Designing a minibinder against the Synechocystis phosphatase slr0328

The target is slr0328, a putative low molecular weight protein-tyrosine-phosphatase from Synechocystis sp.

Target sequence: MKLLFVCLGNICRSPAAENIMNAQIDQAGLGAKIVCDSAGTSSYHVGDSPDRRMTESLKKRGYRVQGRARQFFPEDFAEFDLILAMDGDNYRNILAQDPAGQYHHKVKMICDYTEKFGDREVPDPYYGGQAGFEHVIDLLEDACGNLLTSLGKELVN

Starting binder sequence: GKEVRFMDEEIFEKLVKMNSLEEILEYIEENNVVLSRKDVKRLDRWLLEHFKEEYEERGYSRNGLFF

Structure prediction before any mutation:
């Protein structure tokens, strides 16, 4: 099972999702069955490390923060089993790269998996203070945990 | 921790009456205001239009919105 988290720049929301999911996969002992990556709908930050404010917030919670920004490409549709968009603009951009619609069934909103939050999109913390970054992390912890539980059930069955 | 407050028209109307970018950012932090991507773009346009010097002094730019 291969998961791809996608936001605009691949320096904030989608690296957070990847690093949170990596930790949850390891804690569940599922590292041989589930792997994940992240990408951006823009090339602007390709090669950049995750945002410093998000990195600081994640490290305070004990997460290891790794990776560099890369762009999403149509080849990712074949490589990944599930593609998780952070917001509606991300979602539409990903679908537009598959005009024939063959892979649209792989594309979901990550907020479809939240249970503790009413958010329909992962907020953009660009102008948010520390609370903005903390909320994104809280939201993604919930969504990733529920996604992982769902995937674990499918793998057993 | 405080409950988060999602950006809405009431909050935005308060922000646009404030006298500086610093005051706006302080309000967002103190009130745990959460912004969607659309809210960020809308606020960014307002800040650039009305507080251009402070916006640039703080290092903001339209390219920063590739977030």
């Amino acid at each position: 099972m291969k998961l791809l988290f996608v936001c605009l720049g691949n320096i904030c929301r989608s690296p957070a999702a990847e690093n949170i999911m990596n930790a949850q996969i390891d804690q569940a002992g599922l590292g041989a069955k589930i792997v994940c990556d992240s990408a951006g709908t823009s090339s602007y930050h390709v090669g950049d490390s995750p945002d410093r404010r998000m990195t600081e917030s994640l490290k305070k919670r004990g997460y290891r923060v790794q990776g560099r920004a890369r762009q999403f490409f149509p080849e990712d549709f074949a490589e990944f089993d599930l593609i998780l968009a952070m917001d509606g603009d991300n979602y539409r951009n990903i679908l537009a790269q598959d005009p024939a619609g063959q892979y649209h069934h792989k594309v979901k909103m990550i907020c479809d998996y939240t249970e503790k939050f009413g958010d329909r999109e992962v907020p953009d913390p660009y102008y948010g203070g520390q609370a903005g970054f903390e909320h994104v992390i809280d939201l993604l912890e919930d969504a990733c945990g529920n996604l992982l539980t769902s995937l674990g059930k499918e793998l057993v069955n | 921790g405080k409950e988060v407050r999602f950006m809405d028209e009431e909050i935005f109307e308060k922000l646009v009456k404030m006298n500086s970018l610093e005051e706006i950012l302080e309000y967002i932090e103190e009130n745990n205001v959460v912004l969607s991507r659309k809210d960020v773009k809308r606020l960014d346009r307002w800040l650039l239009e009305h507080f251009k010097e402070e916006y640039e002094e703080r290092g903001y730019s339209r390219n920063g919105l590739f977030f």

All structures and outcomes below are computed predictions, with no experimental measurement behind them.

The first trial is E29D, in binder helix 2, where the glutamate rests against target G129 and hydrogen-bonds to the backbone of target Q130. The variant scores far below the start, which remains the working design. No reliable pose emerges. Aspartate keeps the charge but is a methylene shorter, so it may be unable to reach that backbone.

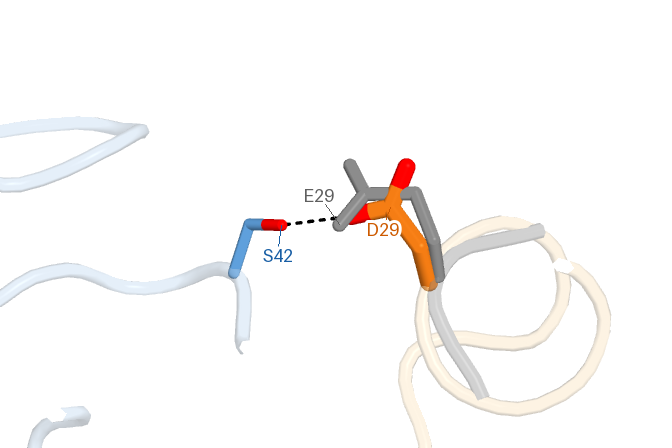
E29D near target S42, with the old binder overlaid on the new pose; the old side chain is gray, the new one orange and target residues blue. In every panel, a dashed line is a polar contact in that particular model; the text follows the consensus of the predictions, so the two can differ.

Trial 2 is I28L/D44H. Binder I28, in helix 2, grazes target Y127, G128 and G129, while binder D44, in helix 3, lies against Y127 and hydrogen-bonds to it. The pair is predicted to diminish binding greatly, and the binder cannot be placed with confidence. Disrupting the aspartate-tyrosine bond is a plausible cause, though either substitution could be responsible.

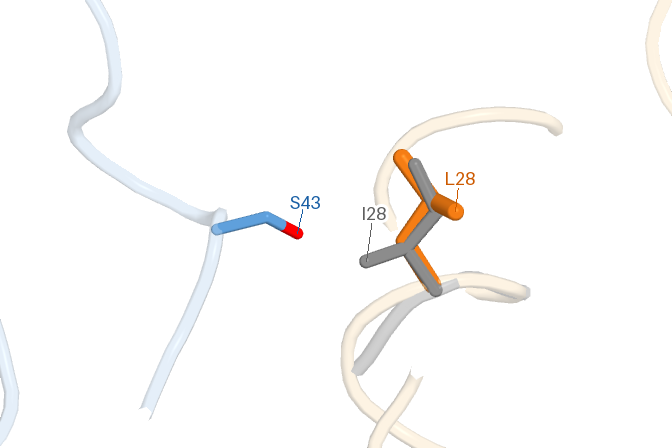
I28L near target S43, with the old binder overlaid on the new pose.

Trial 3, F66E, changes the binder's C-terminal loop, where phenylalanine touches target L8, S42 and Y44 and makes a backbone hydrogen bond to target H45. The modelled interface improves, and this becomes the working design. Glutamate keeps those contacts and adds a hydrogen bond to S42, while binder L25 now meets target Y127. Its methylenes probably supply enough packing, with the carboxylate offering the serine a polar partner.

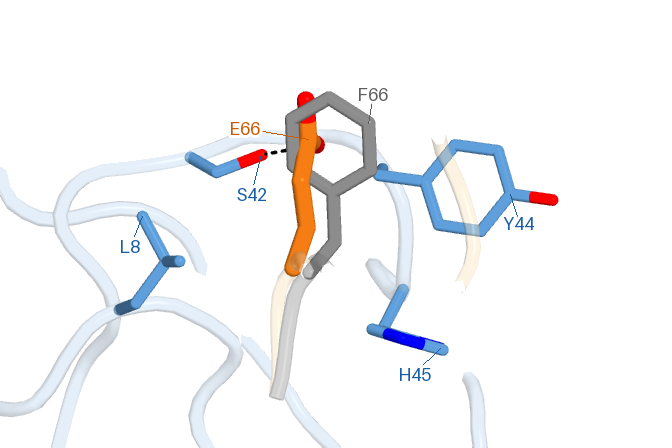
F66E with target L8, S42, Y44 and H45.

Trial 4 is F67P. The binder's terminal phenylalanine sits among target I11, C12, D51, P125, Y126 and F133. This substitution is expected to reduce affinity and is dropped. Proline makes no lasting target contact, presumably because its small, constrained ring cannot fill that largely hydrophobic pocket.

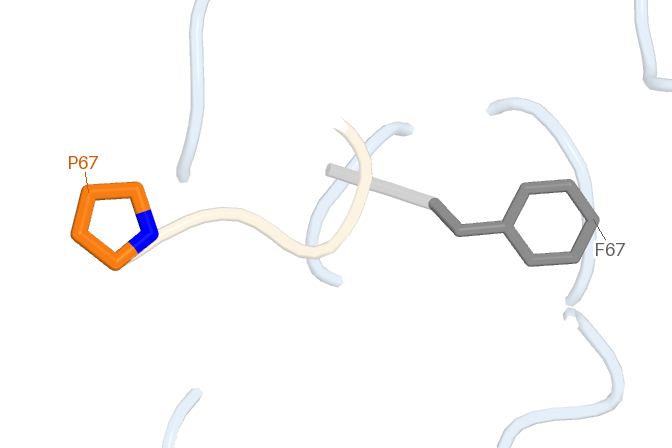
F67P, with the old binder overlaid on the new pose.

In trial 5, L65P replaces a binder loop leucine lying against target Y126. The result is probably inferior by the score, so leucine stays. Proline still touches Y126, but binder V40 loses that contact, and binder N63 and E66 lose packing against target Y44 and S42, respectively. A stiffer loop may fit less well, despite a new salt bridge from binder K2 to target E134.

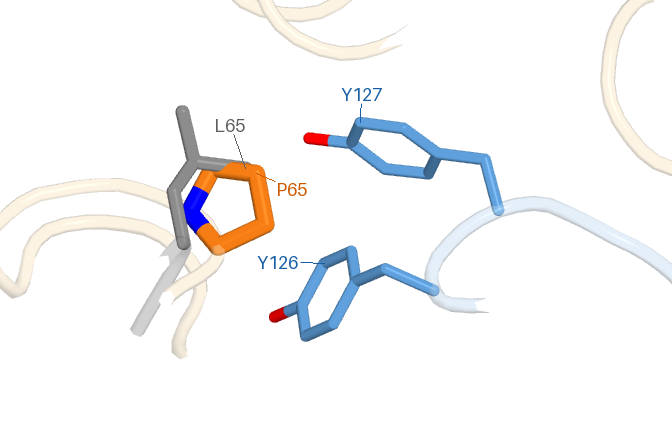
L65P with target Y126 and Y127.

Trial 6, L25Q, alters a leucine in binder helix 2 that contacts target Y127. It scores far below the working design and yields no dependable pose. A polar amide may be a poor substitute for a hydrophobic side chain here, either against the tyrosine or within the binder's own fold.

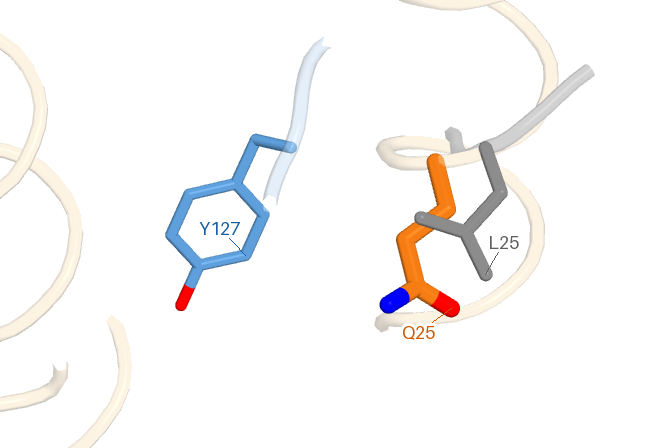
L25Q with target Y127.

Trial 7 combines F6Y/G64S, both in binder loops. F6 leans on target D119 and H135, and G64 only brushes target Y44 and Y126. Together they are predicted to boost binding, and both enter the working design. The tyrosine hydrogen-bonds to D119 and H135, and the serine to Y126. Each added hydroxyl appears to find a polar partner, but their contributions cannot be separated.

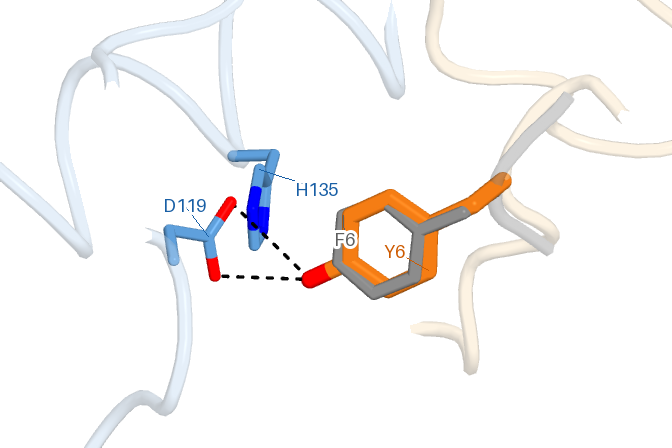
F6Y with target D119 and H135.

Trial 8 is N32V, at a binder loop position touching target A131. The modelled interface deteriorates sharply. Valine scarcely reaches A131, and target H135 loses its hydrogen bond with binder Y6 and its packing with binder V34. These changes hardly explain so large a drop; perhaps the loop needs a backbone conformation that suits asparagine better than branched valine.

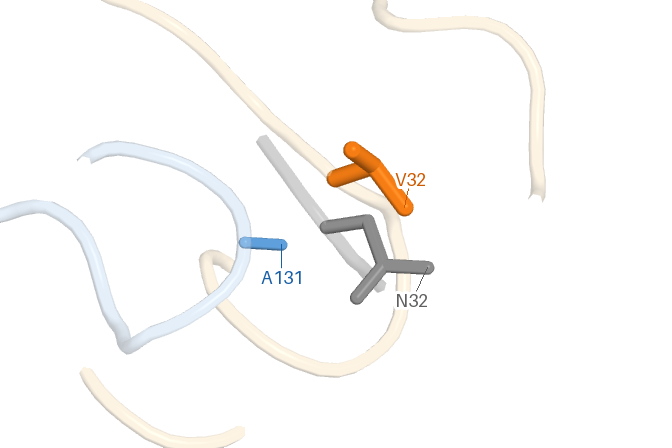
N32V with target A131.

Trial 9 makes E66L/F67I in the binder's tail. E66 hydrogen-bonds to target S42, while F67 fills its pocket and now also shares a backbone hydrogen bond with target G9. The variant scores below the working design. Leucine still touches target L8 and Y44 but loses the S42 bond. Isoleucine keeps target I11, C12 and Y126, shifts its backbone bond to C12, and gives up target D51, P125 and F133. Either the lost polar contact or the emptier pocket could matter.

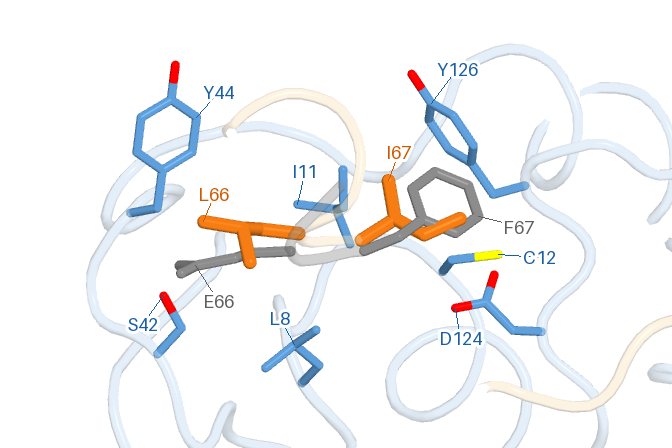
E66L/F67I with target L8, I11, C12, S42, Y44, D124 and Y126.

Trial 10, L35F, changes a binder loop residue whose backbone hydrogen-bonds to that of target D124. It is expected to enhance affinity and joins the working design. Phenylalanine preserves the bond and also lies against target Y127 and G128. The broad ring likely covers surface that leucine missed, outweighing the contacts that binder Y6 and V34 lose with target H135.

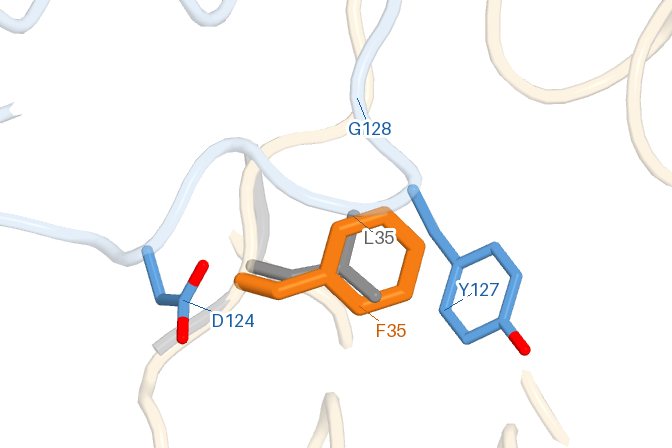
L35F with target D124, Y127 and G128.

Trial 11 applies F67P to this updated binder, whose terminal ring still sits between target I11, C12, Y126 and their neighbours. It is far inferior by the score. Proline manages only a backbone hydrogen bond to target S42, and binder S64 and L65 let go of Y126. Vacating the pocket seems to rearrange the surrounding loop.

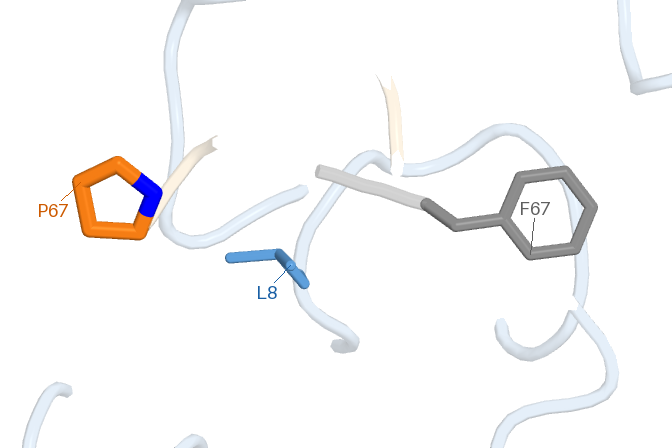
F67P near target L8, with the old binder overlaid on the new pose.

Trial 12 is L47I/F67I. Binder L47, in helix 3, touches target Y127, and binder F67 occupies the same pocket as before. The combination is predicted to diminish binding. Binder I47 still meets Y127, while I67 bonds to the backbones of target G9 and C12 but misses target D51 and F133. Those two residues are also missed in trial 9, suggesting that isoleucine is too small, although F67I is never tested alone.

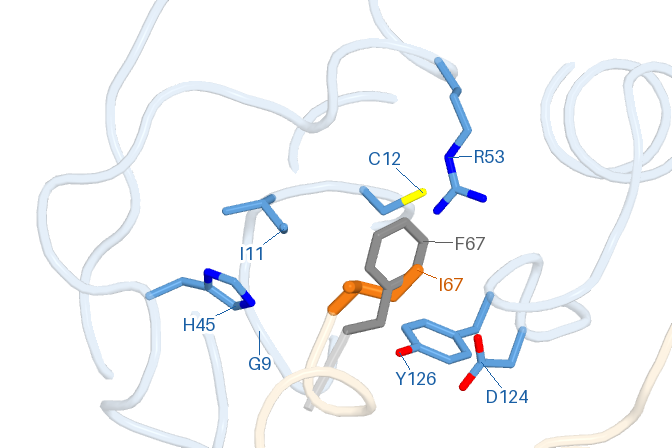
F67I with target G9, I11, C12, H45, R53, D124 and Y126.

In trial 13, I28N replaces the isoleucine in binder helix 2 that now rests on target G128. It scores below the working design. Asparagine hydrogen-bonds to the backbone of target Y127, but the G128 packing goes, as do the contacts of binder V40 and S64 with target Y126. The new bond may not repay the lost packing and the cost of pulling an amide out of water.

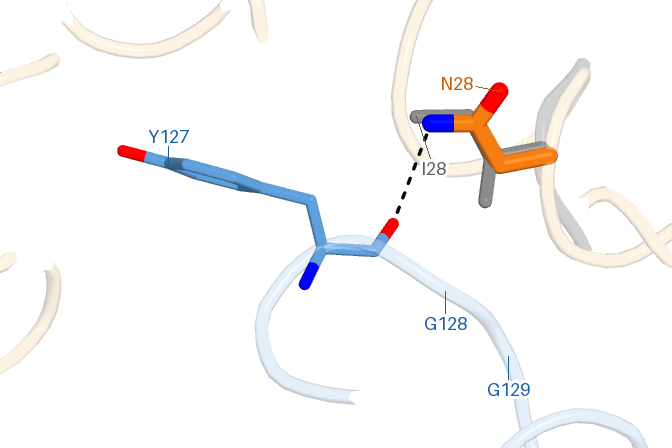
I28N with target Y127, G128 and G129.

Trial 14 is S64V/L65F in the binder's C-terminal loop, where serine hydrogen-bonds to target Y126 and leucine lies against it. The modelled interface deteriorates severely. Valine touches target Y126 and Y127 without the hydrogen bond, phenylalanine merely skims target L8, and binder E66 loses packing with target L8 and S42. The added bulk probably displaces the loop, though neither substitution can be singled out.

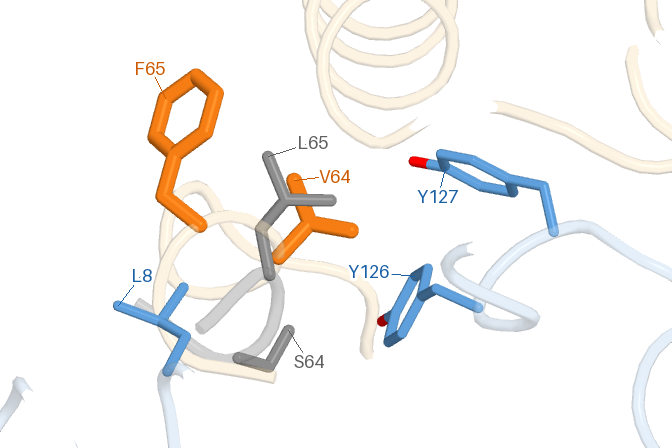
S64V/L65F with target L8, Y126 and Y127, the old binder overlaid on the new pose.

The best design overall is that of trial 10, which carries F6Y/L35F/G64S/F66E. It scores far above the start, and its interface is confidently predicted.

Final binder sequence: GKEVRYMDEEIFEKLVKMNSLEEILEYIEENNVVFSRKDVKRLDRWLLEHFKEEYEERGYSRNSLEF

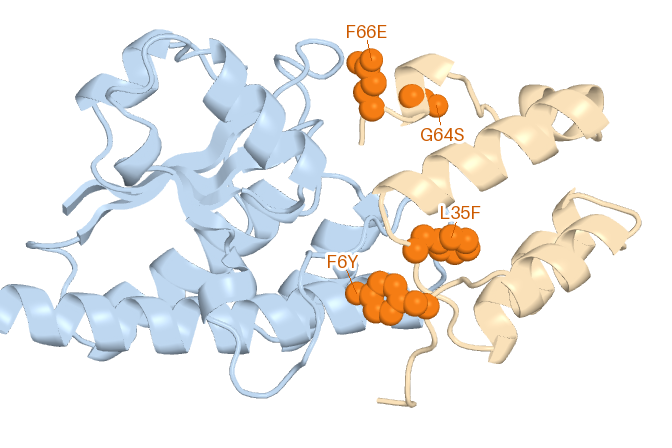
The whole final complex, with the target pale blue, the binder pale orange and side chains that differ from the start as orange spheres.

The predictions favor a binder that surrounds target Y126 and Y127 and fills the pocket by target I11, C12 and F133 with a large aromatic residue, phenylalanine at binder position 67. Binder F35, V40, L43, L47, Y60 and L65 supply hydrophobic surface around the two tyrosines, with nonpolar I28 against target G128.

Around that core, they favor polar side chains that reach specific partners: binder Y6 to target D119, E29 to the target Q130 backbone, D44 to target Y127, S64 to target Y126 and E66 to target S42. Binder R37 and K41 form salt bridges with target D124 and D89, respectively, though neither is varied here.

On the binder, the predictions argue against shortening E29, making L25 or I28 polar, replacing N32 with valine, and putting proline at 67 or, less certainly, 65. Isoleucine at 67 and bulkier hydrophobic residues at 64 and 65 also look unfavorable, on the evidence of paired substitutions only.